A tryptophan in a surface loop is the landmark of this site on flavodoxin from Schinkia azotoformans. Around it lie a methionine, a leucine, several tyrosines and many acidic side chains.

Target sequence: MEKILMVYCSMTGNTETIAGLVEEGITESGFDIIRKDALEVDAHEINDYETVILGSYTWGDGEIPDEFLDFCDGIRGLDFTGKKFAVFGSGDTSYDDFCGAVDIIEKMIEENGGIIALESLKVEQYPDENDEERCKEFGKRFAESVNSI

The binder is a 65-residue minibinder with two helices and a C-terminal tail.

Starting sequence: DEFERVMREYRAKVRELREVQRNGHSEEARIMIRELLEEIKILKEILKEMAREYRRRGLRIRGFF

Predicted structure:
Amino acid sequence: MEKILMVYCSMTGNTETIAGLVEEGITESGFDIIRKDALEVDAHEINDYETVILGSYTWGDGEIPDEFLDFCDGIRGLDFTGKKFAVFGSGDTSYDDFCGAVDIIEKMIEENGGIIALESLKVEQYPDENDEERCKEFGKRFAESVNSI
Amino acid sequence: DEFERVMREYRAKVRELREVQRNGHSEEARIMIRELLEEIKILKEILKEMAREYRRRGLRIRGFF
């Protein structure tokens, strides 16, 4: 069974809750997932996986939060050719760069040759009931893409 | 304001952790990393509880998510 790597950061629980719901969708589809906090993982670990999910909240005016900065710096030298990714995060729609950290991460993945398998999941602050369904469906859709070589 | 105070402490601890992680792999560094991770976990739980209270009151948190 192929394993999916999830790396995320969260300060107030919003992104952590999204991550758990996405994980639920993946595991209900019969796939294994390894979920790790960005502060406790080195970006080189991505090399061991063909499918990876990255999740981040957005700091200030669309920025990568401190927890994710060193992980993202570690990505710069990696080759993502042949790897599939999905990205999720939380944000606040009252800002011009809603979920700007998600957009930055997507760009880094694509610049390193990775494939974004589906539209990124962007959630307004804490997931409501409709968001919970979106999060689980996102996980299911990504898990389904693992077999679509 | 109390939320902001704890948030600033959390962020300061994350920056301190990053500095230690970048500066080496000595036994002293490993101990410091473990202690900082534990402190960060405690601060995160406090922030999560405060965030739950804000949501219960219908308040939005701005500037961080």

All structures and outcomes here are computed predictions, not laboratory measurements. Each round makes replacements in the best binder design so far and is compared with it, and they carry forward only where stated.

## Round 1

Binder R22, in the first helix, forms a salt bridge with target D70, while R55, in the second, rests against target Y126. Is any binding benefit predicted from R22D/R55M?

None; the pair is a large liability. M55 still reaches Y126, but D22 puts a negative charge beside D70. Repulsion is a plausible cause, though losing R55 may also matter.

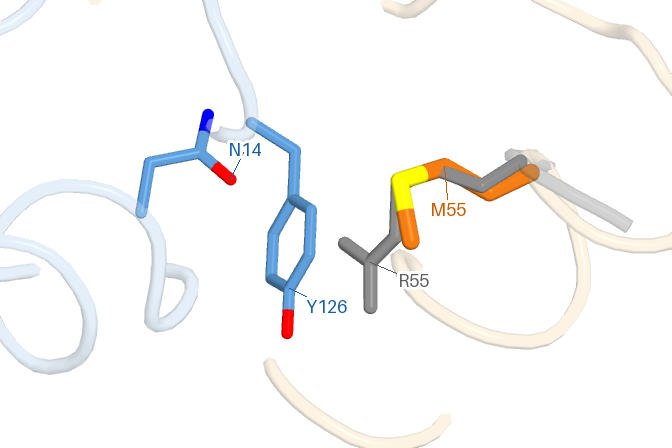
R55M near target N14 and Y126, with the old side chain gray, the new one orange and target residues blue. Each close-up shows one of several predicted models, with close polar atoms joined by dashes; the text goes by what most predictions agree on, which may be fewer bonds.

## Round 2

Binder R15 pairs with target D66, and R60, in the tail, with target D92 and E124. True or false: R15L/R60H changes predicted binding very little.

True. L15 only grazes D66, and H60 hardly reaches target D92 and Q125. These salt bridges seem dispensable, perhaps because water competes well for exposed charges.

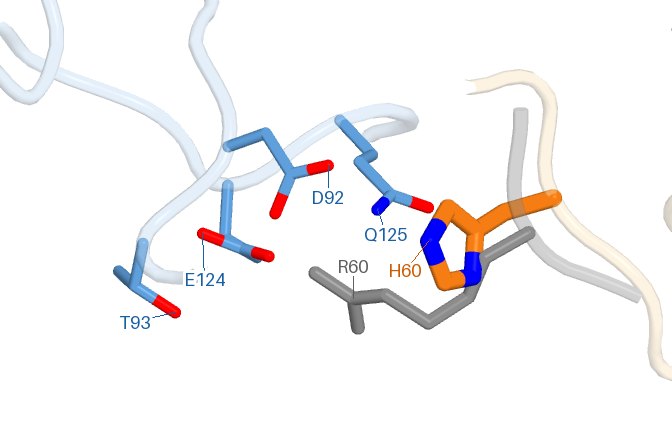
R60H with target D92, T93, E124 and Q125.

## Round 3

Is R15L/R55F, which alters the binder's partners for target D66 and Y126, predicted to gain affinity?

No, predicted affinity falls. Both new side chains make only glancing contact. Since R15L was tolerated in round 2, suspicion falls on R55F: a rigid ring may not reach Y126 as a flexible arginine does.

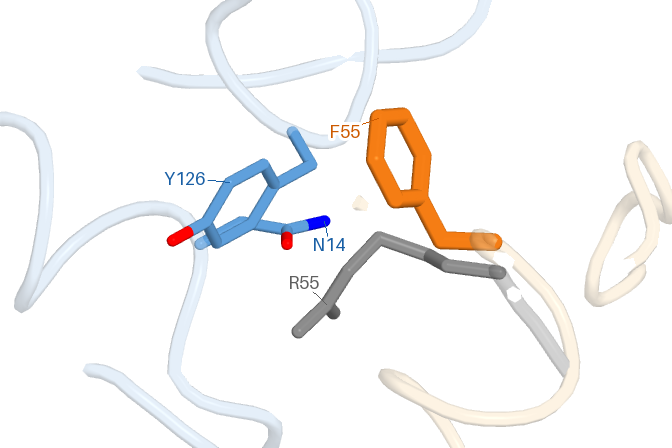
R55F with target N14 and Y126.

## Round 4

In the binder's tail, R62 brushes target Y95. F65 lies against target S90, G91 and D92, with a backbone hydrogen bond to S90. What is the expected effect of R62E/F65V?

Essentially none. E62 remains peripheral, and V65 covers the same residues plus target Q125, though the hydrogen bond goes. The terminal ring appears unnecessary.

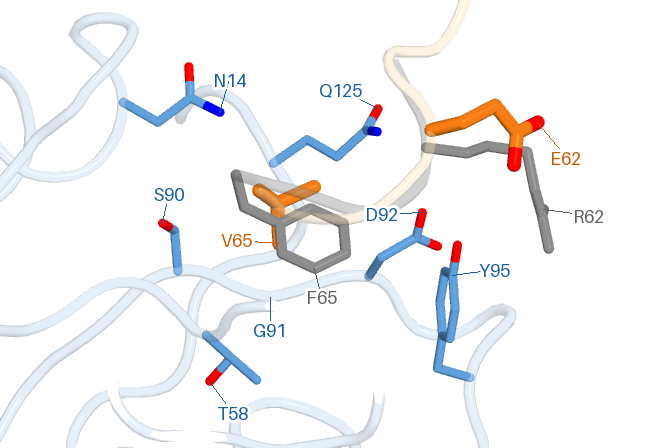
F65V and R62E with target S90, G91, D92, Y95 and their neighbours.

## Round 5

Binder Q21 hydrogen-bonds to the backbone of target L39, while I42 has no lasting target contact. Which way does Q21R/I42A shift predicted affinity?

Upward, and both replacements are kept. R21 retains the hydrogen bond, A42 stays off the interface, and binder R22 loses its bridge to target D70. The contacts do not explain the gain, although extra positive charge may suit this acidic surface.

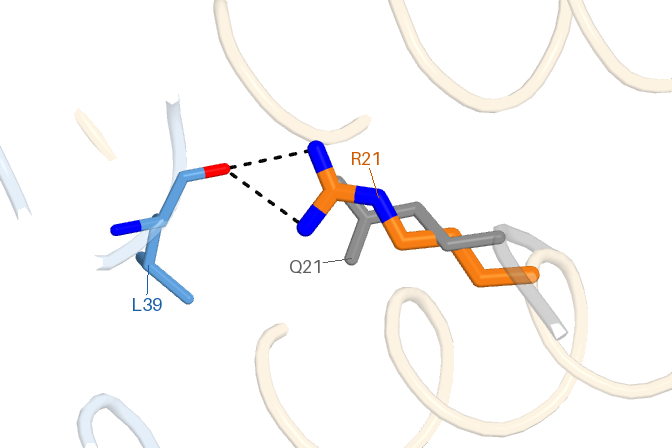
Q21R with target L39.

## Round 6

Binder K44 bonds to the backbone of target S10 and pairs with D37. K48 lies over target T12 and G13 and pairs with E16, and R62 now hydrogen-bonds to target S94. Does the prediction show any benefit from K44Q/K48H/R62Y?

No, it shows a loss. Q44 and H48 hydrogen-bond to the target backbone but form no salt bridges, and Y62 makes little contact. Removing positive charge is a likely cost.

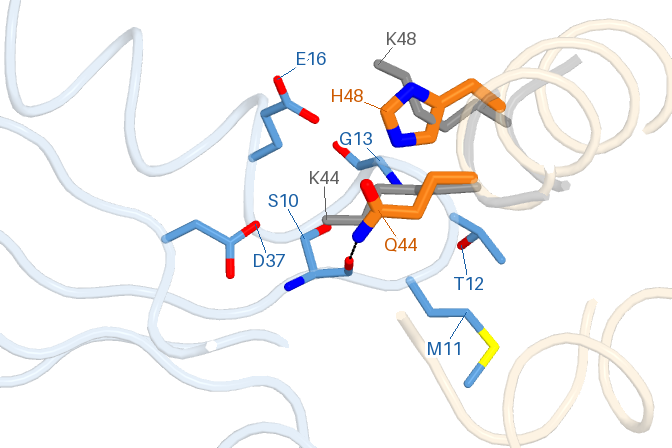
K48H and K44Q with target S10 to G13, E16 and D37.

## Round 7

Binder L17 touches target L39, the backbone of I61 bonds to target Q125, and F64 sits against target M11 and W59. True or false: L17P/I61K/F64R hardly alters modelled binding.

False; it deteriorates sharply. R64 finds target T58, G60 and Y95, but K61 only skims Q125 and P17 leaves L39. Proline may distort the first helix, since binder V14 and R18 also lose contacts.

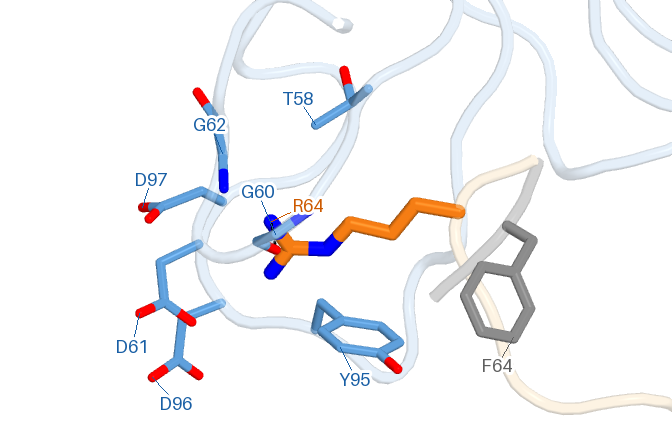
F64R with target T58, G60, Y95 and nearby loop residues.

## Round 8

Binder Y10 contacts target M11 and hydrogen-bonds to E67. R60 meets target D92, E124 and Q125, and F64 meets target M11 and W59. Does Y10W/R60K/F64M raise computed affinity?

No, it lowers it. W10 stays in place without the hydrogen bond, K60 keeps only D92, and M64 moves to target T12. Given the tolerance at position 60 in round 2, the other replacements are likelier causes.

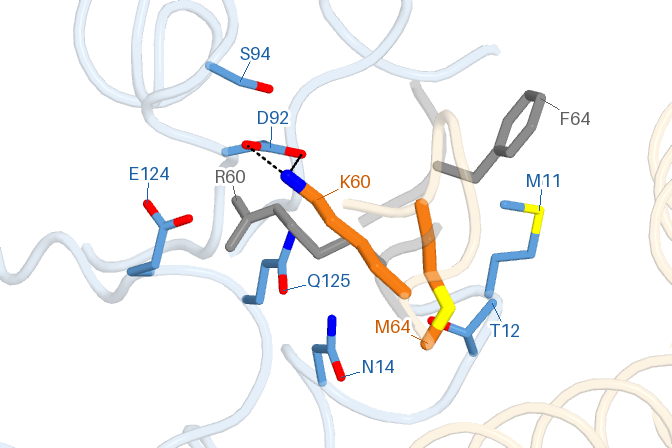
F64M and R60K with target M11, T12, D92, E124 and their neighbours.

## Round 9

Along the binder's first helix, R11 touches target W59 and pairs with D66, L17 touches target L39, and R18 lies on target L69 and pairs with D70. In brief, what should R11I/L17M/R18K do to binding?

It is expected to diminish it. I11 contacts target M11 and W59, M17 keeps L39, and K18 moves its salt bridge to D66, leaving L69. The arginines may serve better by combining broad packing with charge pairing.

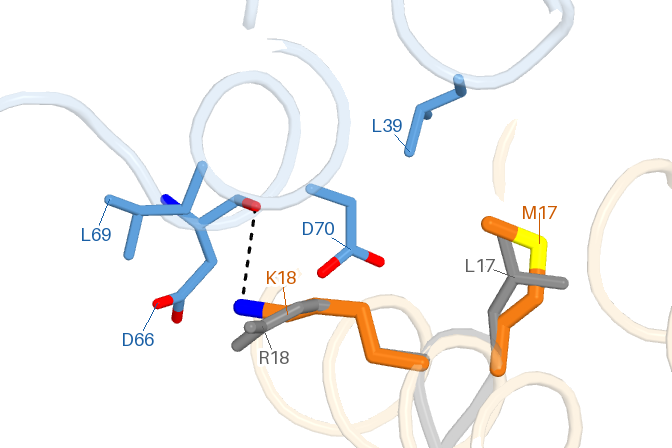
R18K and L17M with target L39, D66, L69 and D70.

## Round 10

Binder V14 nestles among target L39, D66 and E67, R18 spans target L69 and D70, and L47 touches target M11. In which direction does V14N/R18K/L47M move predicted affinity?

Steeply downward. N14 on the binder keeps only L39, K18 holds D70 but loses L69, and M47 still meets M11. Polar asparagine probably fills the valine's niche poorly, though its effect is not isolated.

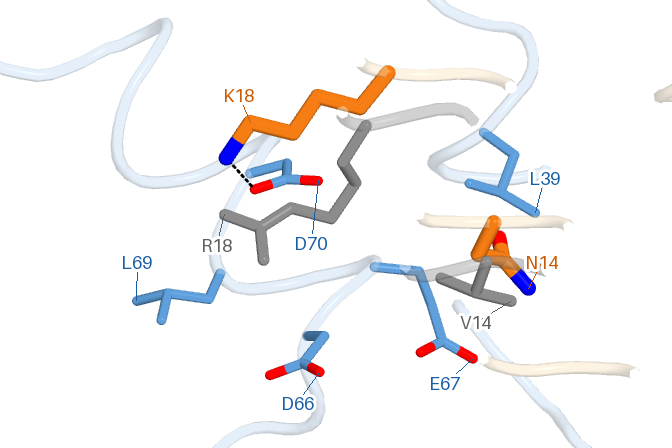
R18K and V14N with target L39, D66, E67, L69 and D70.

## Round 11

Binder F3 rests on target T12, and V14 on target L39, D66 and E67. Is there a predicted benefit from F3L/V14R?

None; the predicted penalty is large. L3 loses T12, and R14 touches L39 and E67 without forming a salt bridge. Binder M7, R18 and I40 also lose contacts, suggesting that arginine is too bulky here despite the nearby acids.

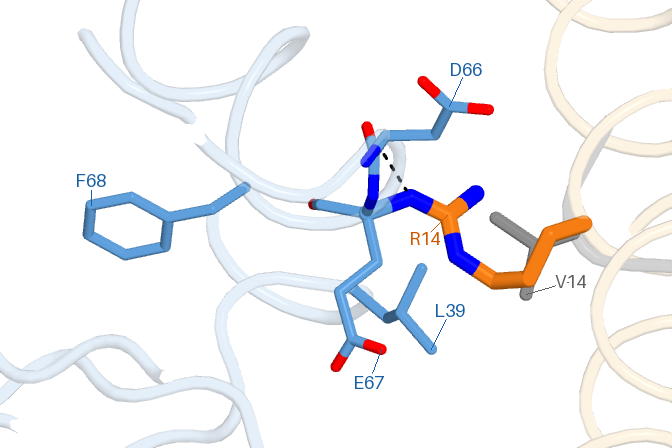
V14R with target L39, D66, E67 and F68.

## Round 12

Binder V14 again starts among target L39, D66 and E67, with the backbone of I61 bonded to target Q125. True or false: V14N/I61N leaves predicted binding much as it was.

False; it becomes far weaker. The binder's N14 retains only E67, and N61 disengages. Position 14 is the common thread in rounds 10 to 12, which points to a need for a compact nonpolar residue.

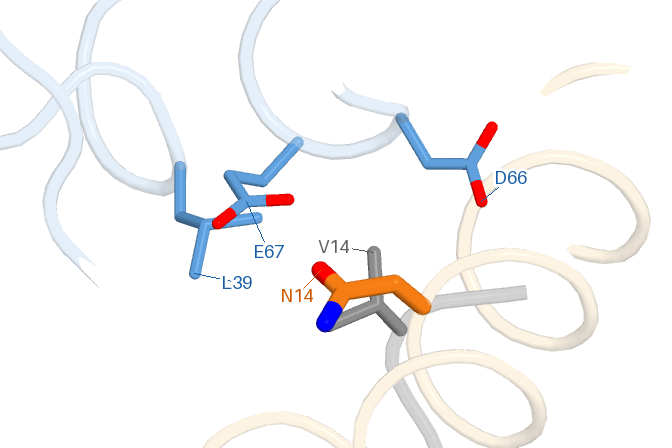
V14N with target L39, D66 and E67.

## Round 13

On the binder's second helix, L37 touches target E40, A51 grazes target T12, and R55 lies on target Y126. Is L37F/A51R/R55Y a predicted gain in affinity?

No, it is a large loss. F37 adds target L39 and R51 settles on T12, but Y55 leaves Y126 and binder I40 leaves L39. The larger residues at 37 and 51 may crowd the interface, and a ring again seems ill suited to 55.

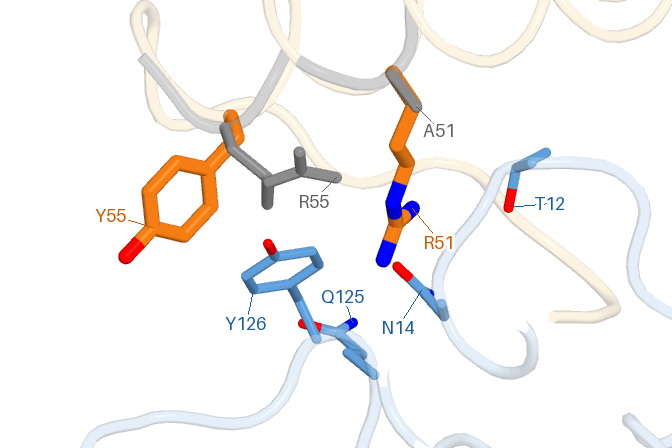
A51R and R55Y with target T12, N14, Q125 and Y126.

## Round 14

Binder M7 and F64 both contact target M11 and W59, and R55 contacts target Y126. What is the expected effect of M7F/R55H/F64Y?

Binding is expected to weaken greatly. F7 and H55 keep their partners, while Y64 loses W59. These modest changes do not explain so large a drop, but merely touching Y126 may be no substitute for arginine's charge and shape.

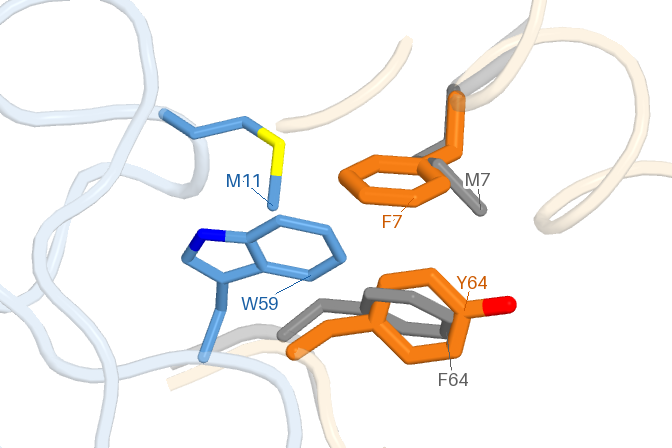
F64Y and M7F with target M11 and W59.

## Round 15

Binder Y10 touches target M11 and hydrogen-bonds to E67, E19 makes no stable target contact, and F64 lies on target M11 and W59. Which way does Y10V/E19H/F64Q move predicted affinity?

Upward, and all three replacements are kept. V10 retains M11, H19 stays clear of the target, and binder K44 trades target D37 for E67.

The tail rearranges. Q64 tucks against target T58, G91, D92 and Y95, bonding backbone to backbone with T58 and also to the backbones of D92, D97 and C99. A neutral amide, able to donate and accept hydrogen bonds, plausibly suits this pocket, though the credit is shared.

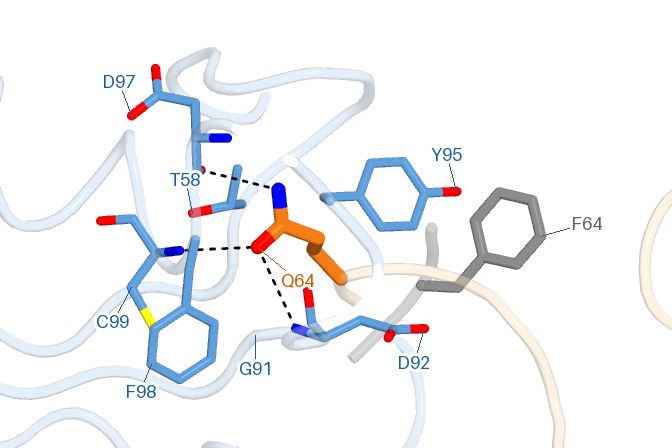
F64Q with target T58, G91, D92, Y95 and D97 to C99, the old binder laid onto the new pose.

## Round 16

Binder E2 is off the interface, and F3 touches target T12. F65 now lies on target M11, T12, Y57 and W59, with a backbone bond to T12. Is any benefit predicted from E2A/F3I/F65P?

No benefit, no harm. A2 and I3 make no lasting contact, while P65 keeps everything but W59. Neither ring seems essential, which strengthens the case against V14R in round 11.

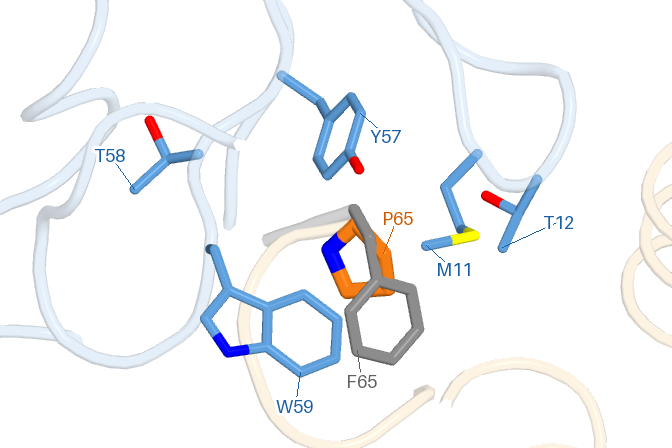
F65P with target M11, T12, Y57, T58 and W59.

## Round 17

Binder R11 meets target W59 and D66, L17 meets target L39, and Q64 occupies the pocket by target T58 and D92. True or false: R11Q/L17E/Q64M makes little difference to predicted binding.

False; it drops heavily. Q11 keeps W59 but loses the salt bridge, E17 brings negative charge near target D70, and M64 leaves the pocket for target T12. Any of these could contribute.

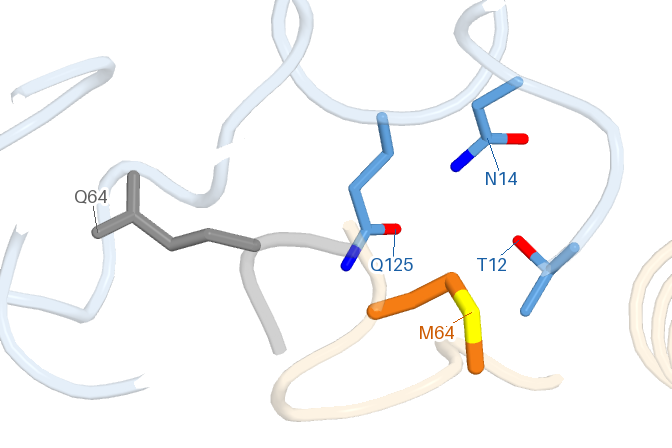
Q64M with target T12, N14 and Q125, the old binder laid onto the new pose.

## Round 18

Binder K44 engages target S10, M11 and E67, and K48 engages target T12, G13 and E16. Does K44I/K48H improve computed affinity?

No, it reduces it greatly. I44 scarcely reaches S10 and M11, and H48 stays on T12 and G13 but loses the bridge to E16. As in round 6, the lysines appear valuable, and isoleucine cannot even supply the hydrogen bond that glutamine preserved.

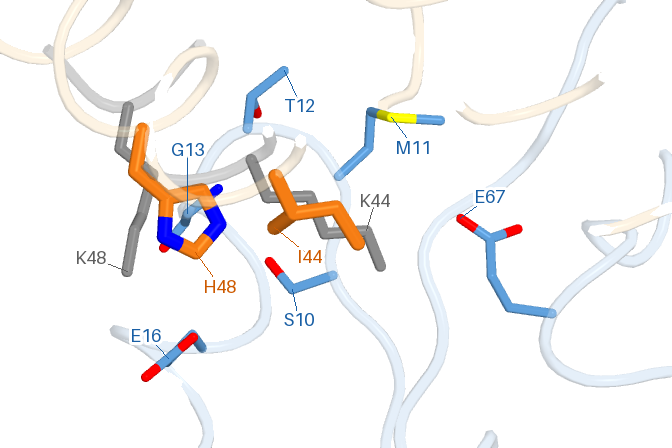
K48H and K44I with target S10 to G13, E16 and E67.

## Round 19

Binder I40 touches target L39, and Q64 hydrogen-bonds to the backbones of target T58, D92, D97 and C99. What is I40L/Q64E expected to do?

It is expected to diminish binding. L40 only brushes L39, and E64 stays in the pocket but loses the bonds to T58 and D97. Glutamate lacks the amide's donor group and adds charge among aspartates, a likely cost alongside the looser packing.

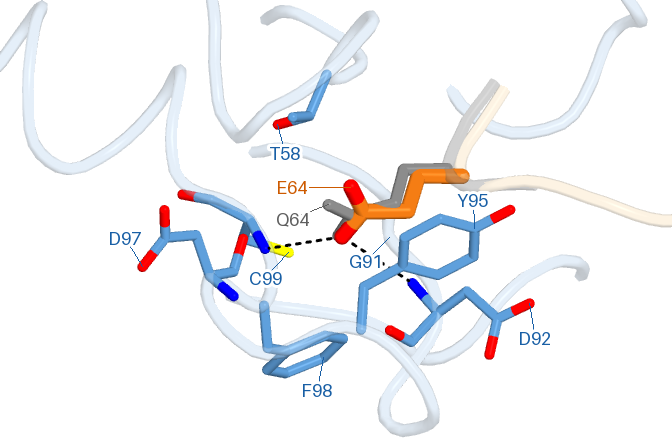
Q64E with target T58, G91, D92, Y95 and D97 to C99.

## What the predictions favor

The best design overall comes from round 15. It carries Y10V/E19H/Q21R/I42A/F64Q and is predicted to bind better than the start, with a confidently modelled interface.

Final sequence: DEFERVMREVRAKVRELRHVRRNGHSEEARIMIRELLEEIKALKEILKEMAREYRRRGLRIRGQF

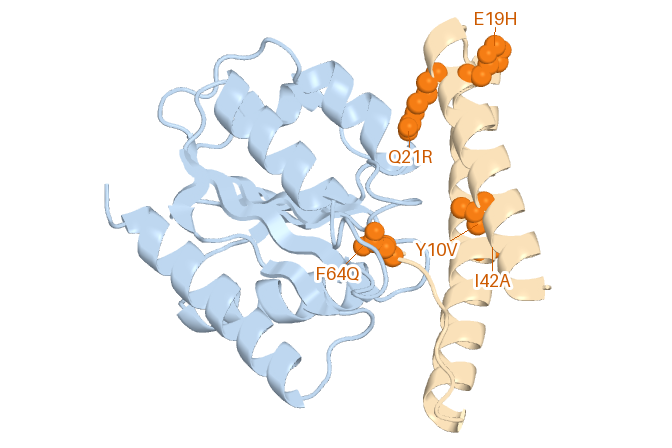
The final complex, with the target pale blue, the binder pale orange and side chains that differ from the start as orange spheres.

Because replacements came in groups, each preference is an inference. The predictions favor compact, nonpolar V14 on the binder, with L17 and I40 helping it cover target L39. They favor long, positive side chains around that patch and along the second helix: R11 by target W59 and D66, R18 by target L69 and D70, K44 and K48 by target E67 and E16, and R55 on target Y126. In the tail, they favor a neutral amide at 64 that bonds to the target's loop backbone, in combination with a small residue at 10.

Binder positions 3, 15, 60 and 65 appear more forgiving. The changes to avoid are polar or bulky residues at 14, proline within the first helix, removal of the lysines at 44 and 48 or the arginine at 55, and negative charge near target D70 or in the pocket beside target D92.